Interviewer: The target is a DUF3768 domain-containing protein from Cyanophyceae: MTNQTEKNSTAQICALNDKFRQTFDAKLGKVVITQVVGCLNTNQLQKLLQAVKQFSDFNENNDPWKEHDMGKIELFDEKFFFKIDYFDRQKYQQGIGSEEPYNVDKTFRVMTIMLASEY

The starting nanobody, numbered sequentially along its chain, is: EVQLVESGGGLVQPGGSLRLSCAASGFTVSKYTMGWFRQAPGQEREFVAAIRANFGKTDYSDSAEGRFTISRDNAKNTVYLQMNSLKPEDTGVYFCARLKRHSPGFEFDVWGQGTQVTVSS

A model of the two together, with the target as the first chain:
């Protein structure tokens, strides 16, 4: 029972993370960039955001839990990460994590786009 | 059962070296961020070093940078802390810890029992 429940939850989390990353759907969470990423010009930032949305190179090194919650993008001779964190919707301002990342009603996602050196 | 067991502590003179080991059972160390912390008598536990699941990226406290090296051996499911140029202020109990998966607040959920490091002449 527990292993199948975990596999179902992981698949649900992965699907939600893909949807959020591909669409930036505000109902699922918010997308933030670091101050350093914010210094990119408009064209560069647009290309970076598009690369995040189109990212598919998940492997054992960057995605050991198979949730698709983190990836590395190389652009402009720089290395960037995107990383999705799961917060409890009611306790988000307190920084409390979600115990149910598969549950959209209880989970608020924050995807941070940063330089790899900031991770 | 999930467990962390530290070893390698001891008494050493200033300037000396020690290598601490943290053997993990019940989970795979490479899937988690693993950290070393230390606690001197009467002090709060403080961060020393971490090695992240993703890309094996390492982080160090200001006091450890340049002197200590965290590493892991995935075949042995073990995390190491190589401590060089030891100083009396490095004295304390050193703990290995595992970061909780899905922890935006850096909550460590498994801790070892600790190993004593004493640096004195």
């Amino acid at each position: 029972m527990t292993n199948q429940t975990e596999k179902n939850s992981t698949a649900q989390i992965c699907a939600l993370n893909d949807k959020f990353r591909q669409t930036f759907d505000a109902k699922l969470g918010k997308v933030v960039i670091t101050q350093v990423v914010g210094c990119l010009n408009t064209n560069q930032l647009q290309k970076l955001l598009q690369a995040v949305k189109q990212f598919s190179d998940f492997n054992e090194n960057n995605d050991p839990w198979k949730e698709h919650d983190m990836g590395k993008i190389e652009l402009f001779d720089e290395k960037f990460f995107f990383k999705i964190d799961y917060f409890d919707r009611q306790k988000y301002q307190q920084g409390i994590g979600s115990e149910e990342p598969y549950n959209v009603d209880k989970t608020f996602r924050v995807m941070t786009i940063m330089l790899a050196s900031e991770y | 059962e999930v467990q962390l067991v530290e070893s390698g502590g001891g008494l050493v003179q200033p300037g000396g070296s020690l290598r601490l080991s943290c053997a993990a059972s019940g989970f795979t160390v490479s899937k988690y961020t693993m950290g070393w912390f230390r606690q001197a008598p009467g002090q709060e536990r403080e961060f020393v070093a971490a090695i992240r699941a993703n890309f094996g990226k390492t982080d160090y406290s200001d006091s450890a940078e340049g002197r200590f090296t965290i590493s892991r051996d995935n075949a042995k499911n073990t995390v190491y802390l190589q401590m060089n140029s030891l100083k009396p202020e490095d004295t304390g109990v050193y703990f290995c810890a595992r970061l909780k998966r899905h922890s935006p607040g850096f909550e460590f959920d498994v801790w070892g029992q600790g190993t004593q490091v004493t640096v004195s002449s």

Designer: All structures and binding effects here are model predictions, so experiments might show something different.

Interviewer: K57I changes a CDR2 lysine that rests against target Tyr119 and hydrogen-bonds to its backbone. Does it improve binding over the starting design?

Designer: Yes, predicted binding improves greatly, and this mutant becomes the working design. Ile57 gives up the hydrogen bond but touches both Tyr119 and Phe81 of the target, while binder Lys31 gains contact with target Pro64. A hydrophobic side chain probably suits those aromatic rings better than a charged one.

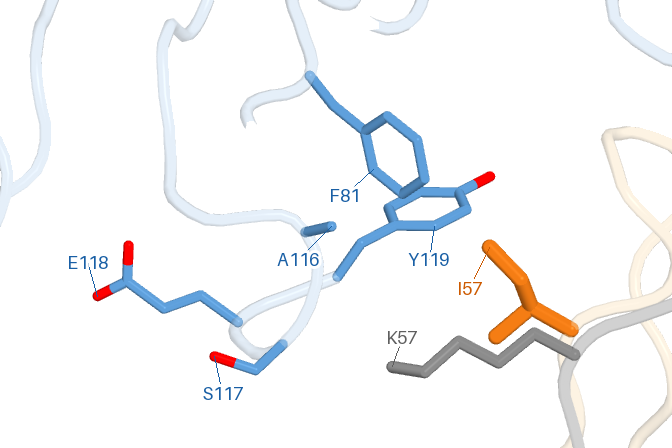
K57I near target Phe81 and Tyr119, with the old side chain gray, the new one orange and target residues blue. Each close-up shows one of several predicted models, with close polar atoms joined by dashes; the text goes by what most predictions agree on, which may be fewer bonds.

Interviewer: In CDR1, Tyr32 lies against target Trp65. Which way does Y32I shift affinity?

Designer: Downward, in the prediction. Ile32 has no lasting contact with the target, and a new hydrogen bond from binder Arg52 to target Tyr119 does not compensate. Isoleucine may be too short to reach the tryptophan.

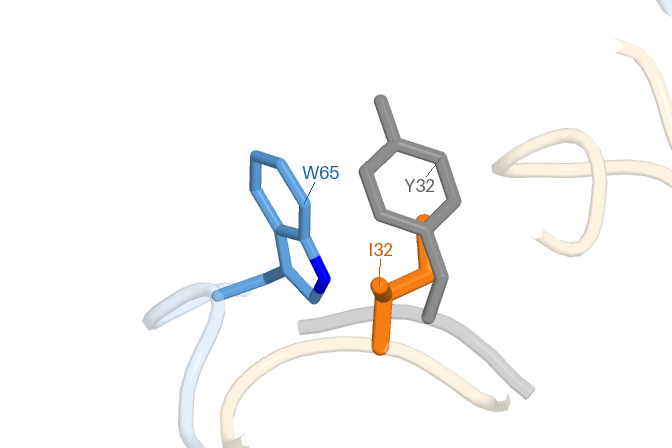
Y32I beside target Trp65.

Interviewer: Pro104 in CDR3 sits against target Asp85, Phe87 and Gly97. What does P104Y do to complex formation?

Designer: Complex formation is predicted to be disfavoured. Tyr104 keeps those contacts and adds a hydrogen bond to the backbone of target Tyr86, but binder His102 loses its hold on target Glu67 and Pro101. Replacing the rigid proline may shift the loop at that neighbour's expense.

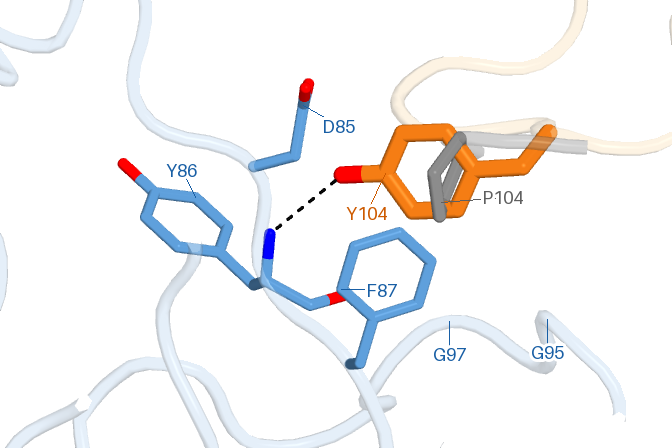
P104Y with target Asp85, Tyr86, Phe87 and Gly97.

Interviewer: Phe55 in CDR2 nestles among target Asn62, Met70, Lys72 and Phe81, with a backbone-to-backbone hydrogen bond to Asn61. Briefly, F55L and binding?

Designer: It severely impairs predicted binding. The mutant cannot be placed reliably on the target, so its contacts are unknown. Leucine is also hydrophobic, which suggests that the site needs the size and flat face of the ring.

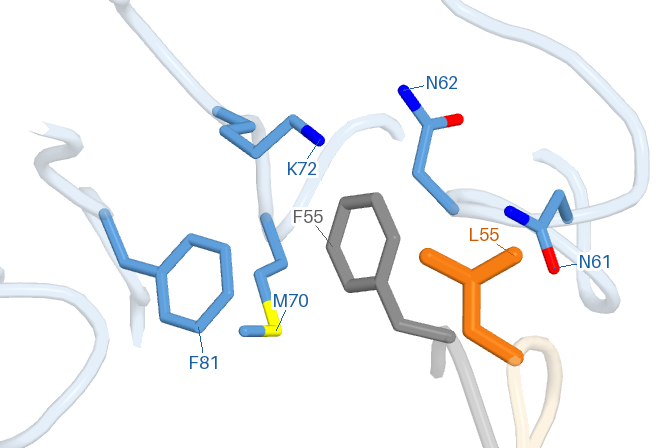
F55L laid onto the earlier design's pose, with target Asn62, Met70, Lys72 and Phe81.

Interviewer: Next door, binder Asn54 touches target Met70 and hydrogen-bonds to the backbone of target Asn62. How would you summarise the consequence of N54Y?

Designer: Greatly reduced binding is predicted. Tyr54 touches target Asn62, Pro64, Met70 and Lys83, and trades the old hydrogen bond for one to Asp69. Extra contacts need not mean a better fit, and the bulky ring may crowd this spot.

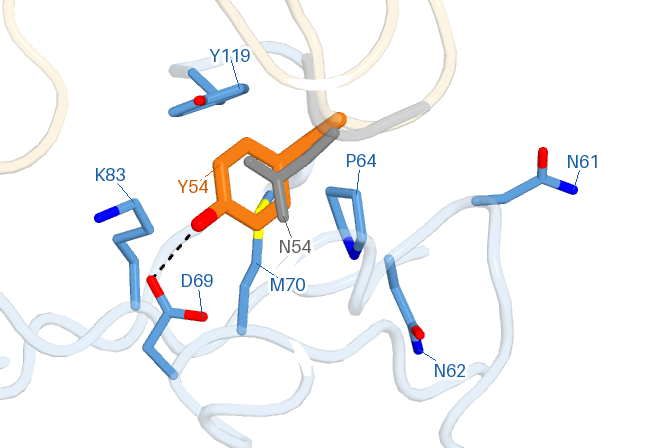
N54Y among target Asn62, Pro64, Asp69, Met70 and Lys83.

Interviewer: Leu99 in CDR3 has no persistent contact with the target. Does the L99E mutant bind better than the working design?

Designer: Yes, modelled binding improves, and L99E is carried forward with K57I. The new glutamate makes no stable target contact either, so contacts do not explain the gain. An effect on the shape of CDR3 is one possibility.

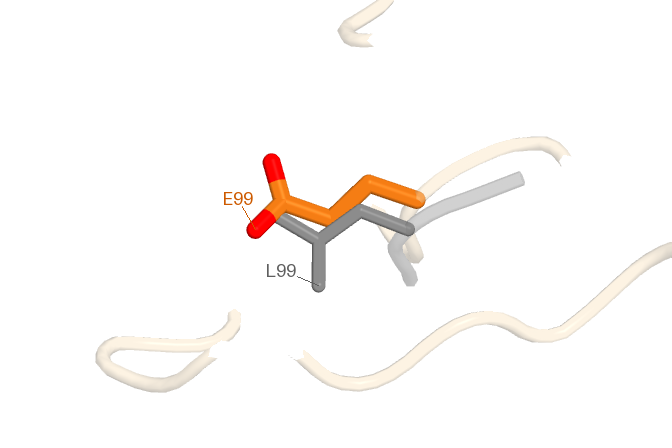
L99E, with no target residue close enough to be drawn.

Interviewer: Arg101 in CDR3 leans on target Trp65 and forms a salt bridge with target Glu67. In which direction does R101G move affinity?

Designer: Predicted affinity drops steeply, and no dependable bound arrangement emerges. Glycine offers neither a positive charge nor a side chain to lay against the tryptophan, so the mutation probably removes an anchor.

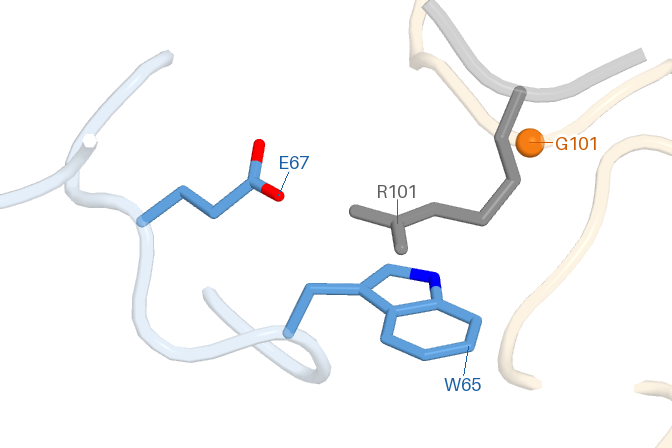
R101G laid onto the earlier design's pose, with target Trp65 and Glu67.

Interviewer: Binder His102 contacts target Glu67, Tyr86 and Pro101, hydrogen-bonding to the glutamate. How does H102V affect complex formation?

Designer: It is predicted to be strongly disfavoured. Val102 keeps no consistent contact with the target. Histidine combines a flat ring with hydrogen-bonding nitrogens, and the short, nonpolar valine apparently replaces neither feature.

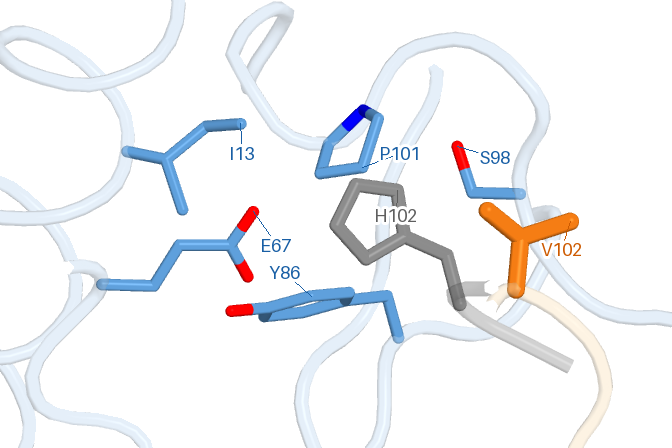
H102V with target Glu67, Tyr86 and Pro101.

Interviewer: Gly56 in CDR2 has no regular partner on the target. In short, G56D and binding?

Designer: No appreciable effect is predicted, and the working design keeps glycine. Asp56 does not engage the target either, which probably explains why the added charge is tolerated.

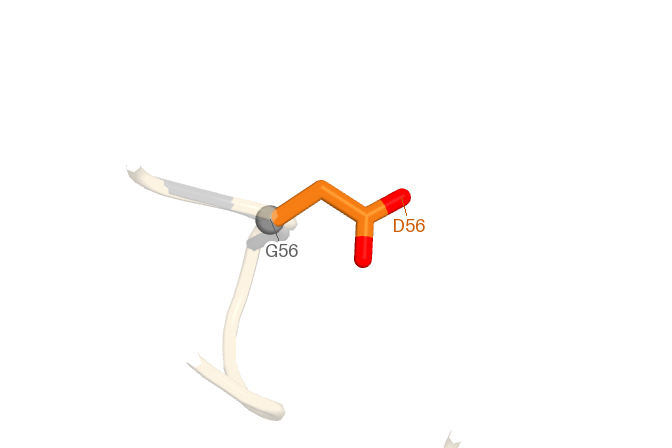
G56D, with no target residue near enough to show.

Interviewer: R101Y puts a ring in place of the binder arginine that meets target Trp65 and pairs with Glu67. What is the consequence for binding?

Designer: Much weaker binding is expected. Tyr101 touches both target residues and hydrogen-bonds to Glu67, but it cannot form a salt bridge. Together with the glycine mutant, this suggests that the positive charge matters and that packing alone falls short.

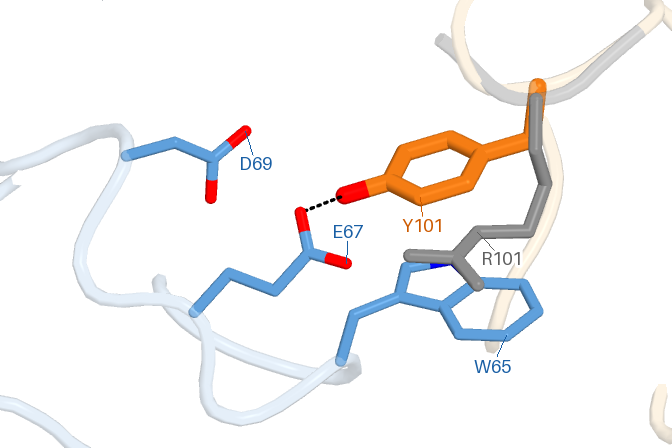
R101Y with target Trp65, Glu67 and Asp69.

Interviewer: P104M replaces the binder proline lying against target Asp85, Phe87 and Gly97. Is binding better than in the working design?

Designer: No, computed binding declines. Met104 touches the same residues, so the contacts give no clear reason. As with tyrosine, the loop may miss the restraint that proline puts on its backbone.

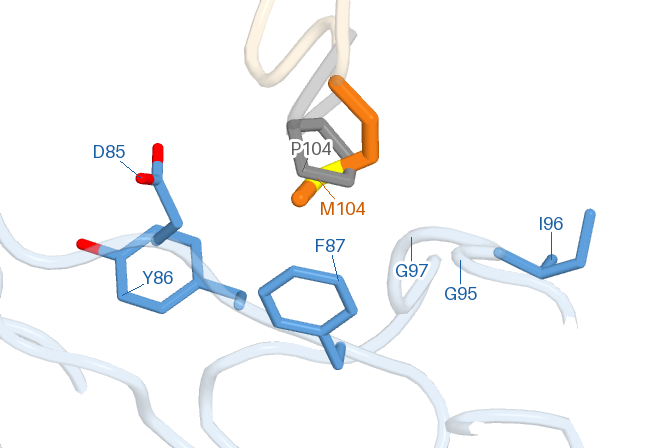
P104M with target Asp85, Phe87 and Gly97.

Interviewer: Binder Ile57 rests on target Phe81 and Tyr119. Which way does I57V take affinity?

Designer: Neither way; predicted affinity is about the same, and isoleucine stays. Val57 reaches both rings, so a slightly smaller branched hydrophobic side chain seems sufficient.

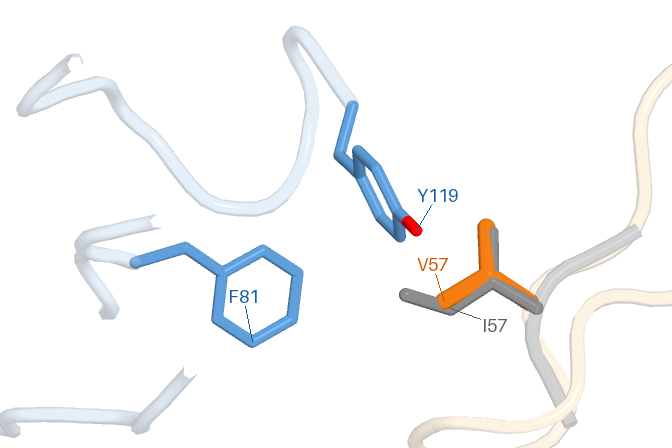
I57V beside target Phe81 and Tyr119.

Interviewer: Lys31 in CDR1 lies along target Pro64 and Trp65, and its backbone hydrogen-bonds to the tryptophan. Briefly, what about K31L?

Designer: It badly impairs modelled binding. Leu31 preserves all those interactions, so they leave the loss unexplained. Lysine's charge might be useful near a target loop that carries acidic residues, but that is conjecture.

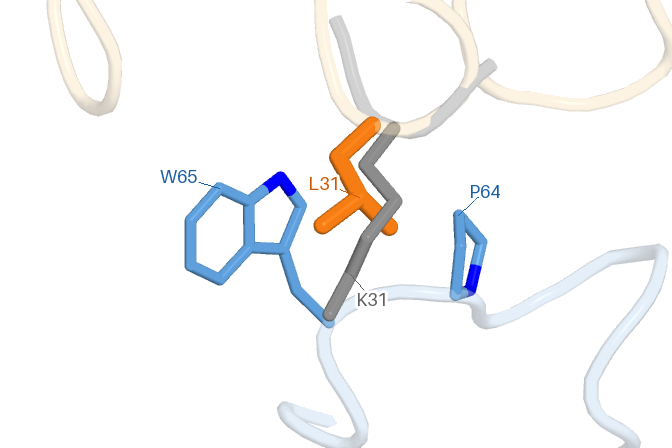
K31L beside target Pro64 and Trp65.

Interviewer: P104G removes the binder ring that meets target Asp85, Phe87 and Gly97. Can you sum up its effect?

Designer: Sharply reduced binding, by prediction. Gly104 only grazes target Phe87, Gly95 and Gly97, and binder His102 loses its packing against target Glu67. Glycine probably sacrifices both rigidity and contact surface, whereas tyrosine and methionine at least supply the surface.

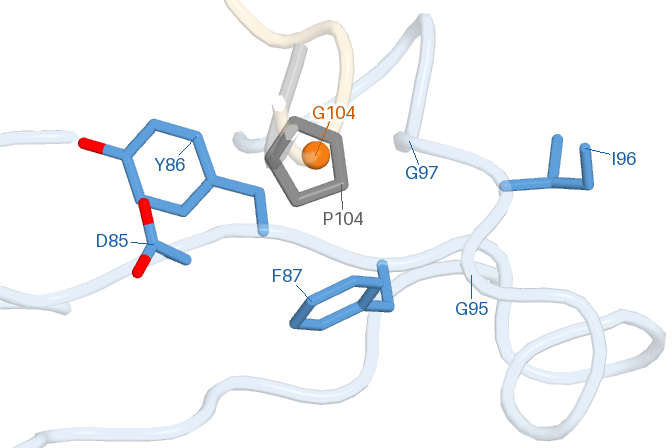
P104G with target Asp85, Phe87, Gly95 and Gly97.

Interviewer: Arg52 in CDR2 rests against target Tyr119. What does R52M mean for binding?

Designer: A large predicted reduction. Met52 makes no sustained contact with the target. Arginine's flat, charged tip can interact favourably with an aromatic ring, and Tyr119 ends the target chain shown, so its terminal carboxylate may also attract it. Methionine lacks that charge.

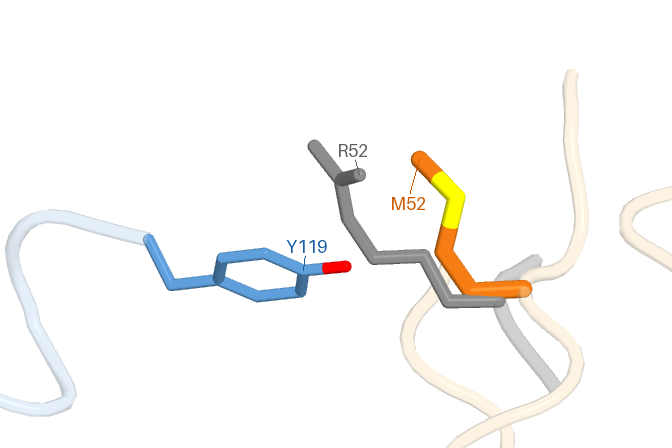
R52M beside target Tyr119.

Interviewer: N54P replaces the binder asparagine that touches target Met70 and hydrogen-bonds to the Asn62 backbone. Does it improve on the working design?

Designer: Yes, predicted binding improves, and N54P joins K57I and L99E. Pro54 sits against target Asn62 and Pro64, without the old hydrogen bond or the Met70 contact. Its compact ring may fit where tyrosine is too bulky, and may also steady the turn that presents binder Phe55.

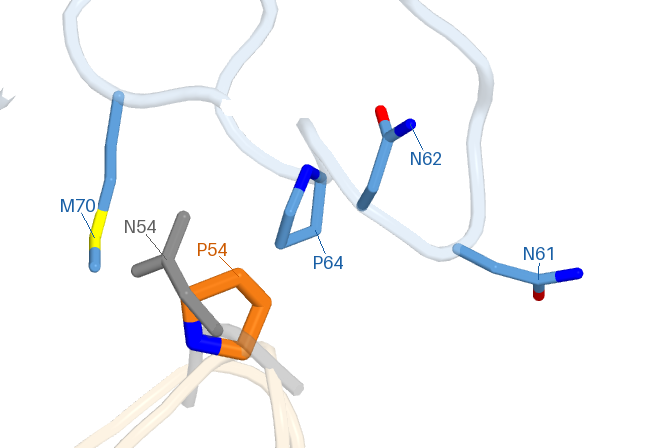
N54P with target Asn61, Asn62, Pro64 and Met70.

Interviewer: In this working design, binder Pro104 still meets target Asp85, Phe87 and Gly97. Which way does P104M shift affinity now?

Designer: Downward again, according to the model. Met104 keeps those partners and binder Phe55 picks up target Gly71, but binder His102 loses packing against target Glu67 and Pro101. This supports the idea that proline helps position CDR3.

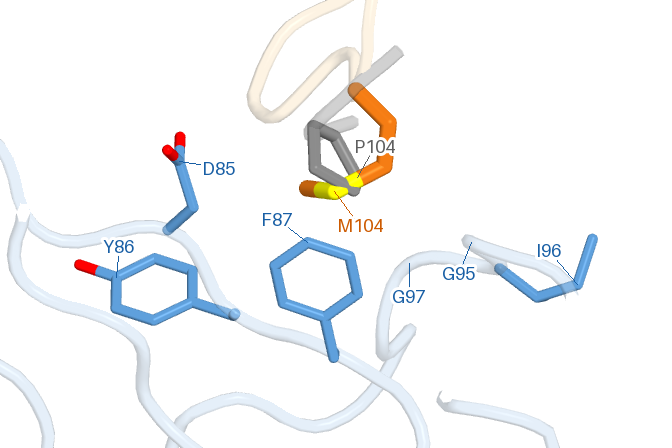
P104M with target Asp85, Tyr86, Phe87 and Gly97.

Interviewer: Binder Phe55 is surrounded by target Asn62, Met70, Lys72 and Phe81. What is the outcome of F55S for complex formation?

Designer: It is predicted to be heavily disfavoured, with no trustworthy placement on the target. Small, polar serine presumably leaves the site unfilled, and the leucine mutant likewise points to a need for the aromatic ring.

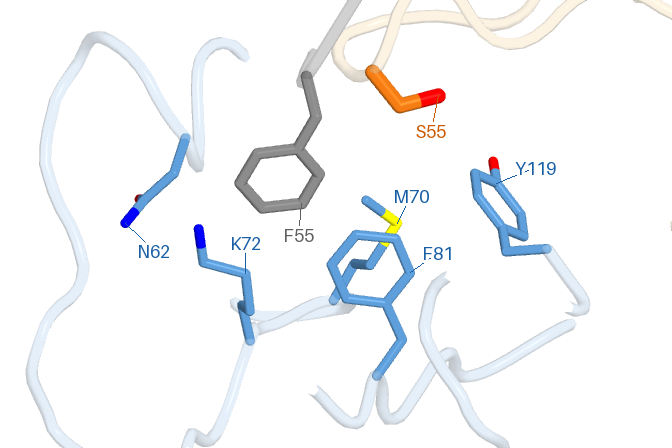
F55S laid onto the earlier design's pose, with target Asn62, Met70, Lys72 and Phe81.

Interviewer: Which design comes out best overall?

Designer: K57I+L99E+N54P, which has a confidently modelled interface and is predicted to bind far better than the start. Its sequence is: EVQLVESGGGLVQPGGSLRLSCAASGFTVSKYTMGWFRQAPGQEREFVAAIRAPFGITDYSDSAEGRFTISRDNAKNTVYLQMNSLKPEDTGVYFCAREKRHSPGFEFDVWGQGTQVTVSS

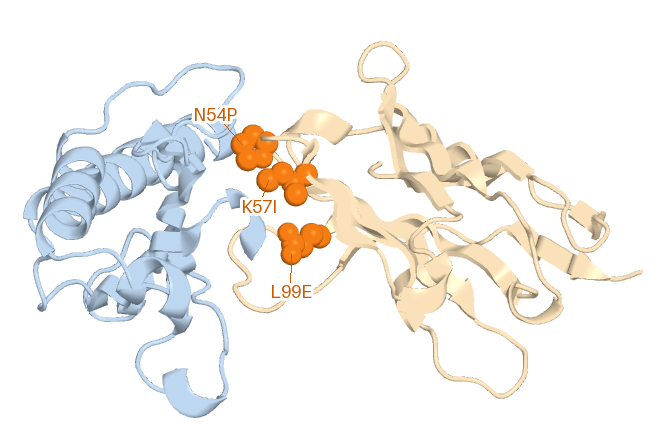
The whole final complex, with the target pale blue, the binder pale orange and the side chains changed by K57I+L99E+N54P as orange spheres.

Interviewer: What does this target want from a binder?

Designer: In CDR2, the predictions favour aromatic Phe55 against target Met70, Lys72 and Phe81, with a compact proline at 54. They also favour isoleucine or valine at 57 against target Phe81 and Tyr119, and Arg52 beside that tyrosine.

In CDR3, they favour positive Arg101 and hydrogen-bonding His102 at target Glu67, with rigid Pro104 against target Phe87. Glutamate at binder position 99 helps without a stable contact. Binder Lys100 forms a salt bridge with the target's own Glu99, though no mutant tests it. In CDR1, Lys31 and Tyr32 are worth keeping against target Trp65.

The predictions argue against shrinking binder Phe55, Tyr32 or His102, putting a bulky ring at 54, replacing Pro104, or removing the positive side chains at 31, 52 and 101, even when a substitute appears to keep the same neighbours.